# Editing a nanobody against an ArnR1-like winged helix-turn-helix protein

A lysine on one of the target's helices sits in a cluster of aspartates from the starting nanobody's CDR3, while another stretch of that loop lies against an acidic helical face. The target is an ArnR1-like winged helix-turn-helix domain-containing protein from a Candidatus Woesearchaeota archaeon. All structures and binding changes here are computed predictions, not experimental observations.

Target sequence: MPRRERLDILEDMLAAIQRKGEMRPTHLMYKANLAHRQLKHYLDELVQKELVKRTERNGSEYLLITDSGNRFLEKLKEMRAFEETFGI

Starting nanobody: QVQLVESGGGLVQAGGSLKVSCAASGRTARRRAKAWFRQAPGKEREFVSGININGNTKYADSVKGRFTISRDNTKNTVSLQMDSLKPEDTAVYYCAAAALRFGLDPDEEDYEYWGQGTQVTVSS

Here is the predicted structure of the unmutated complex.
């Protein structure tokens, strides 16, 4: 998968979790339109990079965006806005 | 930030065809999945069709086989070709832009920006 498309997928995953506040992994899969293998692959990366944190509530796993994840998402939004200023 | 403007609505005979279009502009407009929703008088607004930035599509069961969604990334437009129209298709059609690039969820809460709507009326 091209590097740019991969970053777009990671951004969608972070944005989905941020919008909801917390999210079950299966819910993230449906909201971000991911196959199960894509979910596992990209979620493992987000957790390893500490952009997403796994937590437990009432015996169920939930995903939370971290402070680093919020900063990463903010920087991506700034980069997109900068690109639009130059029409690219 | 994102502005959506629908056009192409009008009056058409049952069995006829009509194409509605949505011009998107503003920051991040190109990087958002888009959808059409519709609202008939006295009814709740309902999902009709969606398309993500990869061109993947989703349709409500009531319109499958009759409606075709498409997007033109060069013009930043999304269109809905509506064939074999029925009086039950009469509604205001709204263009909506999702928060996400790839999402196709029909849930209204996933859509951040909405157009003003265009009226489609199908006469008997």
């Amino acid at each position: 998968m091209p590097r740019r498309e991969r970053l777009d997928i990671l951004e969608d995953m972070l944005a989905a979790i941020q919008r909801k506040g917390e999210m079950r992994p299966t819910h993230l899969m449906y909201k971000a339109n991911l196959a199960h293998r894509q979910l596992k692959h990209y979620l493992d990366e987000l957790v390893q990079k500490e952009l997403v944190k796994r937590t437990e509530r009432n015996g169920s796993e939930y995903l939370l965006i971290t402070d680093s994840g919020n900063r990463f998402l903010e920087k991506l939004k700034e980069m997109r806005a900068f690109e639009e200023t130059f029409g690219i | 930030q994102v502005q959506l403007v629908e056009s192409g609505g009008g009056l058409v005979q049952a069995g006829g065809s009509l194409k509605v279009s949505c011009a998107a502009s503003g920051r991040t407009a190109r990087r958002r999945a888009k959808a059409w929703f519709r609202q008939a008088p006295g009814k709740e607004r309902e999902f009709v069709s969606g398309i993500n930035i990869n061109g993947n599509t989703k349709y409500a069961d009531s319109v499958k086989g009759r409606f075709t969604i498409s997007r033109d990334n060069t013009k930043n437009t999304v269109s809905l070709q509506m064939d074999s129209l029925k009086p039950e298709d009469t509604a205001v059609y709204y263009c909506a832009a999702a928060a996400l690039r790839f999402g196709l969820d029909p849930d209204e809460e996933d859509y951040e920006y909405w157009g003003q709507g265009t009226q489609v009326t199908v006469s008997s």

Numbering runs sequentially along each chain, with no antibody scheme. Each variant is made from the parent, the best design so far.

## D105N and D107Y

The predicted effect of D105N with D107Y, both in CDR3, is strongly negative. Both aspartates form salt bridges with target K31. N105 still rests against that lysine and hydrogen-bonds to its backbone, but Y107 hardly reaches it. Losing both charges may explain the drop, although binder R31 also loses its bridge to target E84.

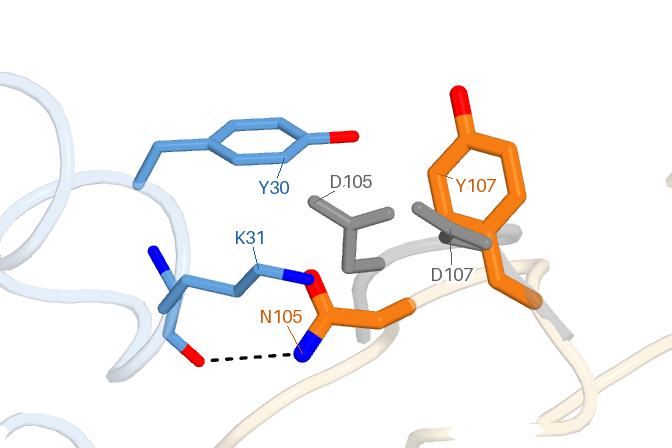
D105N and D107Y beside target Y30 and K31, with old side chains gray, new ones orange and target residues blue. Dashes in these pictures mark polar contacts in a single prediction; the text follows the consensus of the predictions, so the two can differ.

## R27K, T28S and L100A

Combining R27K and T28S in CDR1 with L100A in CDR3 gives a variant far inferior by the score. In the parent, R27 lies against target A81, T28 grazes E84, and L100 rests on D12. The variant cannot be placed reliably, so its contacts are unknown. Lost leucine packing is one possible cause.

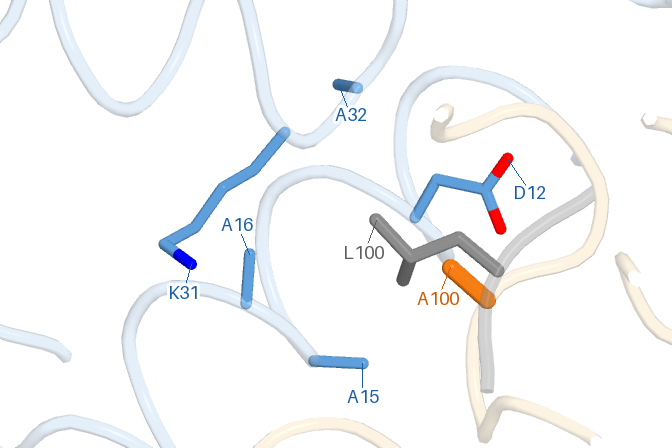
L100A with target D12, A15 and A16.

## A29G, R101M and F102L

For A29G in CDR1 with R101M and F102L in CDR3, the predicted effect is positive. R101 forms salt bridges with target D8, E11 and D12, but sits near the positive target R80. M101 packs against those same acids and keeps the backbone hydrogen bond to D12, perhaps filling the space without the repulsion.

L102 retains backbone bonds to target D12 and N33 but stops packing against D12. Position 29 has no stable contact either way, and binder R31 switches its bridge from target E84 to D8. No single edit can take the credit, and all three carry forward.

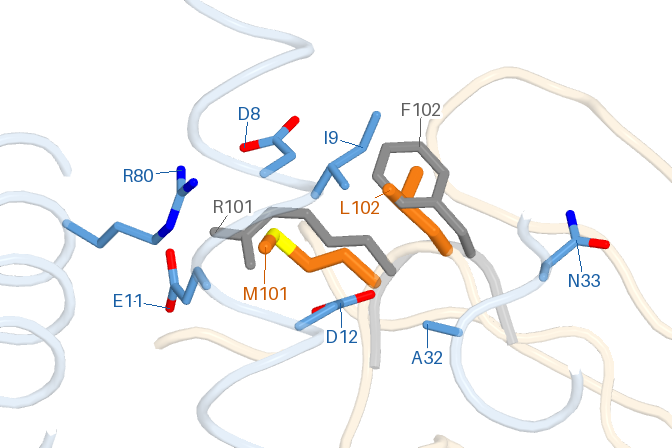
R101M and F102L among target D8, I9, E11, D12, N33 and R80.

## R30I, M101R and D110Y

R30I in CDR1, with M101R and D110Y in CDR3, has a large negative predicted effect. No dependable pose emerges. Binder R30 has no lasting contact to lose, whereas D110Y removes a charge paired with target K31, and M101R may restore repulsion from target R80. Either could contribute.

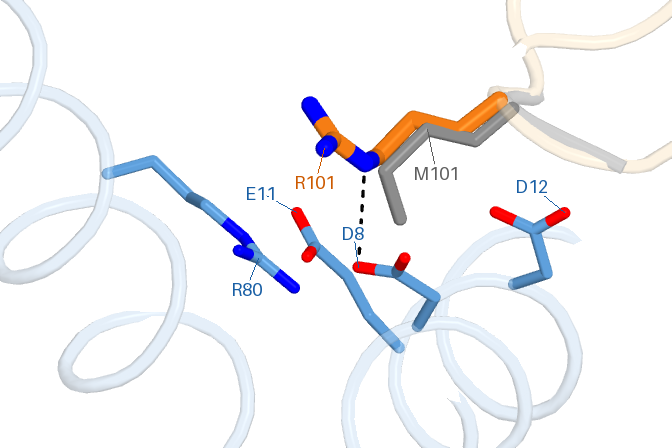
M101R with target D8, E11, D12 and R80.

## L100R

On its own, L100R is far inferior by the score. The parent's leucine sits against target D12 and A16, and the variant's placement is uncertain. Although arginine could in principle pair with D12, this patch of helix seems to prefer a compact hydrophobic side chain.

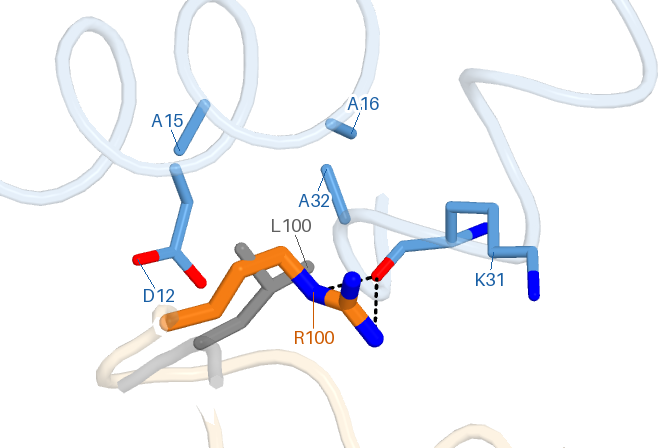
L100R near target D12, A15 and A16.

## T28N

The CDR1 edit T28N leaves predicted binding about unchanged. Asparagine keeps threonine's backbone hydrogen bond to target E84, adds bonds to the backbones of K77 and A81, and leans on R80. These additions bring no clear gain, possibly because exposed polar groups are equally well satisfied by water. The parent keeps T28.

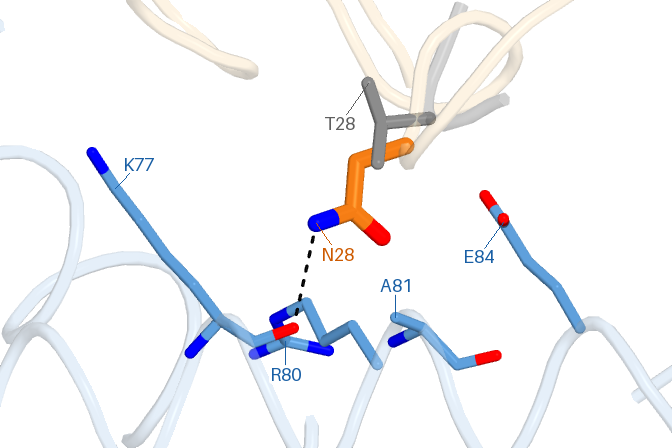
T28N beside target K77, R80, A81 and E84.

## R30K, G103D and D107Y

With R30K in CDR1 and G103D and D107Y in CDR3, the predicted effect is sharply negative. Binder K30 only brushes target E84. D103 gains a salt bridge to target K31, while Y107 gives one up. Nearby, binder L102 loses its packing on target D8 and its backbone bond to N33. Despite new CDR2 contacts with target E5 and N33, relocating the charge or replacing the flexible glycine may seat CDR3 less well.

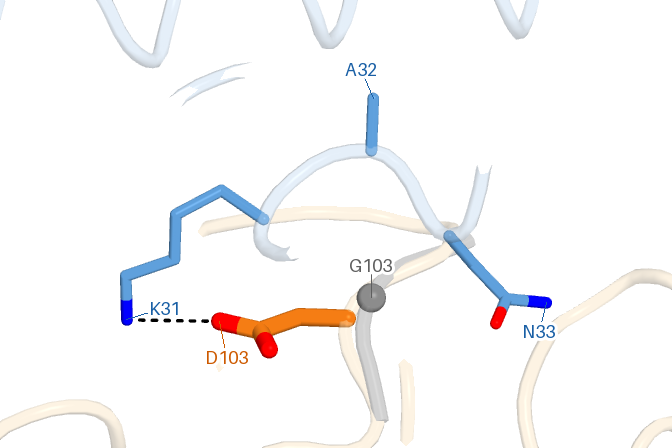
G103D with target K31, A32 and N33.

## L102F and D105N

The CDR3 pair L102F and D105N is superior by the score. The restored phenylalanine again covers target D12 as well as D8 and I9. N105 exchanges the salt bridge with target K31 for a hydrogen bond to its backbone, and no longer packs against Y30. The broader ring or the new bond could account for the gain, and both edits enter the parent. Since D105N is tolerated here, its earlier loss probably involved D107Y or the removal of both charges.

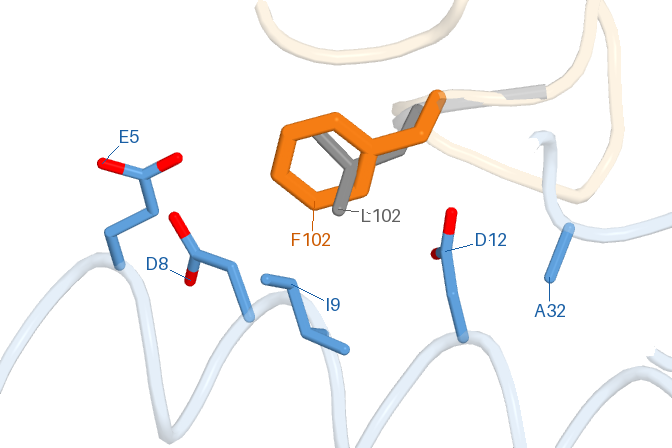
L102F among target E5, D8, I9, D12 and A32.

## N52D, P106V and D110I

A strongly negative predicted effect follows N52D in CDR2 with P106V and D110I in CDR3. In the parent, N52 and P106 only skim target N33 and Y30, respectively, while D110 bridges to target K31. The variant has no trustworthy pose. The missing acid is a plausible cause, as is a change in loop shape without proline.

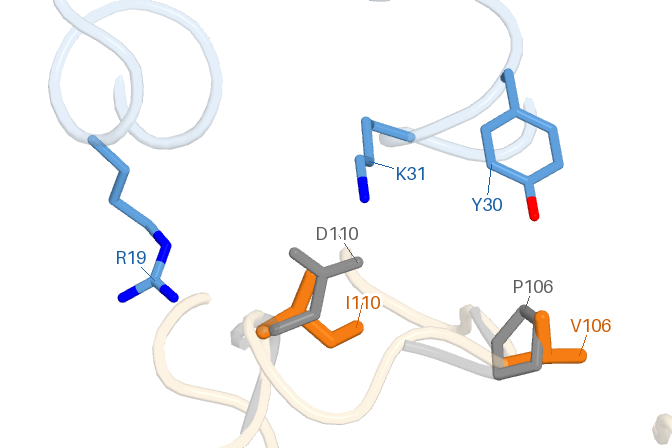
D110I and P106V, laid onto the parent's pose, near target R19, Y30 and K31.

## R31N

R31N in CDR1 is roughly level with the parent by the score. The arginine bridges to target D8 but lies close to the positive target R4 and R80. Asparagine still touches R80 and hydrogen-bonds to E84. Relief from repulsion may offset the lost bridge, and the edit is not kept.

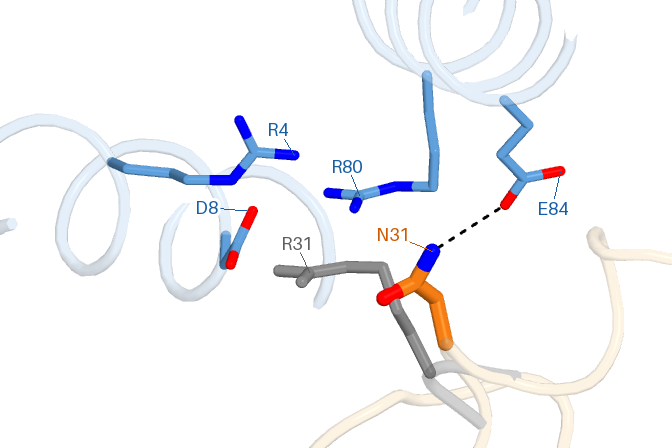
R31N with target R4, D8, R80 and E84.

## L104I

The predicted effect of L104I in CDR3 is negative. Leucine makes only glancing contact with target N33, and isoleucine has no steady partner. Binder F102 also loses its backbone bond to N33, and R27 comes away from target E84. Branching close to the backbone may disturb the neighboring stretch of loop.

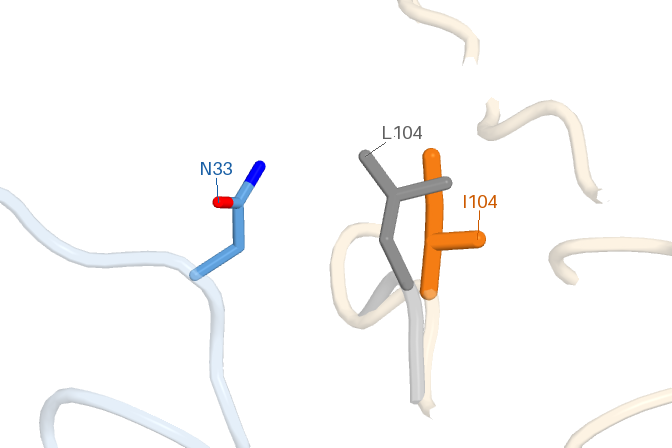
L104I beside target N33.

## R31K

Making R31K in CDR1 yields a variant superior by the score. Binder K31 keeps the salt bridge to target D8 without arginine's close approach to target R4 and R80, and binder T28 gains a backbone bond to R80. Alongside the neutral R31N, this suggests that the benefit comes from easing repulsion while preserving the bridge. This variant becomes the parent.

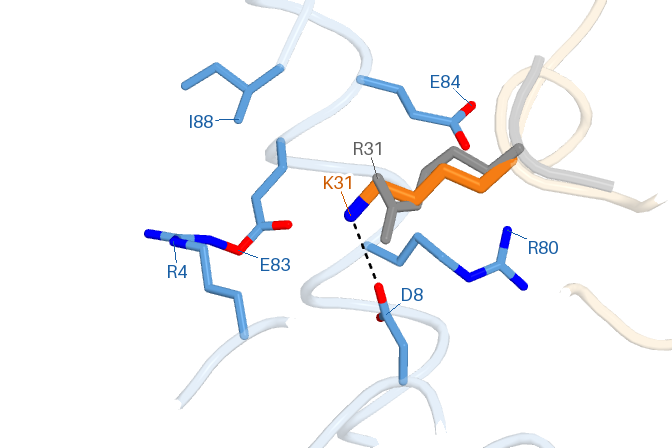
Binder R31K among target R4, D8, R80 and E84.

## L100Y and D110S

Together, L100Y and D110S in CDR3 are far inferior by the score. Tyrosine still meets target A15 and A16 but leaves D12 for R19. Serine offers target K31 a hydrogen bond in place of aspartate's packing and salt bridge. Binder T28 also loses contact with target R80 and A81. Extra bulk and lost charge are both plausible causes.

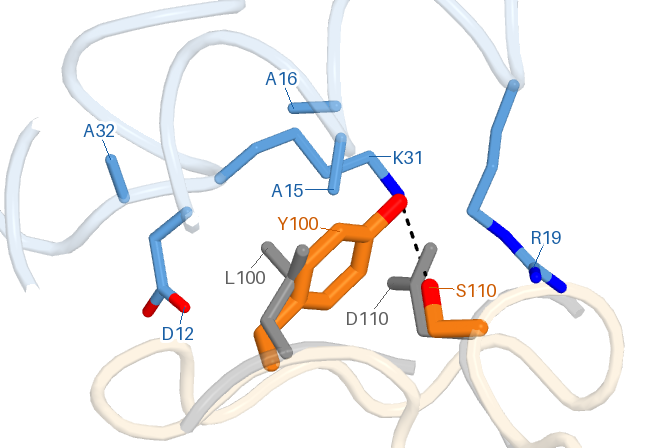
L100Y and D110S with target D12, A15, A16, R19 and K31.

## F102I

F102I alone has a large negative predicted effect. Isoleucine still contacts target D8 and I9, but loses the packing on D12 and the backbone bond to N33. The disturbance spreads: binder M101 stops packing against target D12, and binder K31 loses its bridge to D8. Leucine at position 102 keeps the N33 bond, so isoleucine's branching may matter in addition to the missing ring.

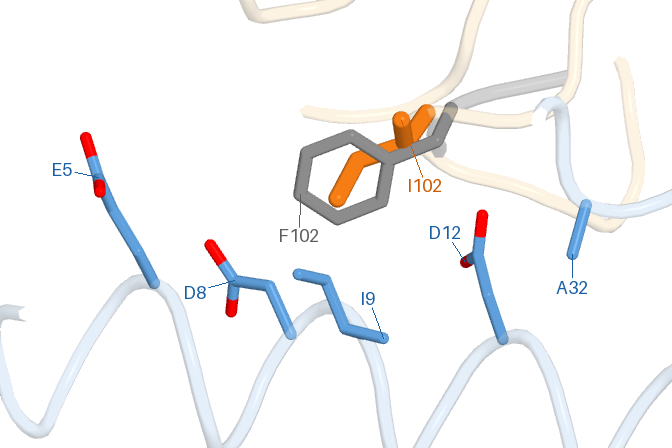
F102I among target E5, D8, I9, D12 and A32.

## G29S, K31R and L100I

By the score, G29S and K31R in CDR1 with L100I in CDR3 are far inferior. S29 lacks glycine's backbone bond to target E84, binder R31 again approaches target R80, and I100 no longer reaches A15. Binder T28 loses its hold on target R80, A81 and E84 and touches K77 instead. A new bridge from binder R27 to target E74 apparently fails to compensate.

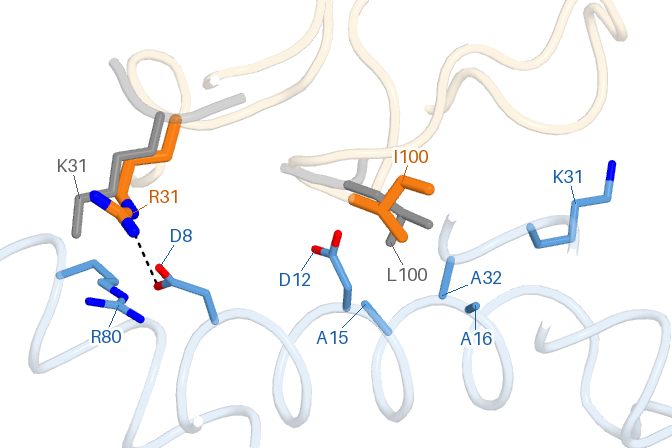
Binder L100I and K31R with target D8, D12, A15, A16 and R80.

## R27Y, L100Y and M101R

For R27Y in CDR1 with L100Y and M101R in CDR3, the predicted effect is strongly negative. The parent's R27 scarcely meets target E84, but L100 covers D12, A15 and A16, and M101 lies against D8, E11, D12 and R80. Disrupting this adjacent pair is a likely cause, though there is no reliable pose to confirm it.

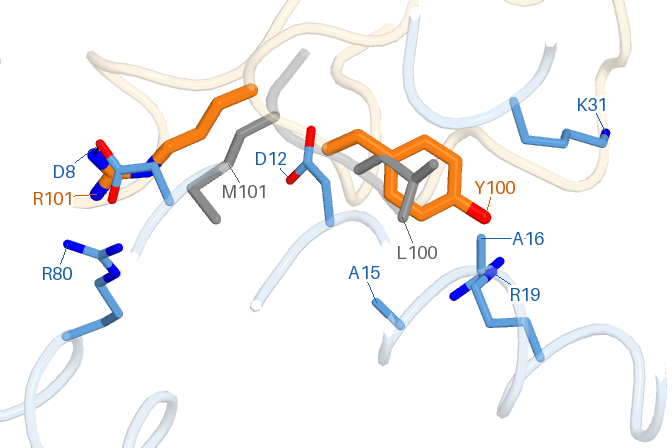
M101R and L100Y near target D8, D12, A15, A16 and R80.

## The final design

The best design overall is the R31K variant: QVQLVESGGGLVQAGGSLKVSCAASGRTGRKRAKAWFRQAPGKEREFVSGININGNTKYADSVKGRFTISRDNTKNTVSLQMDSLKPEDTAVYYCAAAALMFGLNPDEEDYEYWGQGTQVTVSS

It differs from the start by A29G, R31K, R101M and D105N, with position 102 back to phenylalanine. It is far superior to the start by the score, and its interface is modelled with confidence.

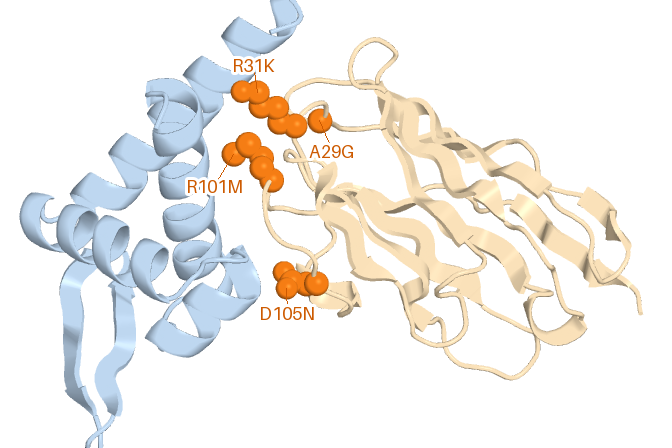
The final complex, with the target pale blue, the binder pale orange and side chains that differ from the start as orange spheres.

## What this target wants

The predictions favor a hydrophobic CDR3 stretch laid along the target helix from D8 to A16, despite that face's negative charge. The preferred binder residues are L100, M101 and F102, with backbone hydrogen bonds to target D12 and N33.

They also favor acids facing the target's basic residues. Binder D107, E109 and D110 pair with target K31, E109 also with K20, and E112 with R19, while neutral N105 bonds to the backbone of target K31. Every variant replacing D107 or D110 fares much worse, though always alongside other edits, and E109 and E112 are untested.

In CDR1, the favored arrangement is lysine at binder position 31, reaching target D8 while avoiding R4 and R80, with the T28 and G29 backbones bonded to target E84.

The predictions argue against arginine at binder position 100 and isoleucine at 102 or 104. Less directly, they discourage other replacements of L100, arginine at 101, and trading away the acids at 107 and 110.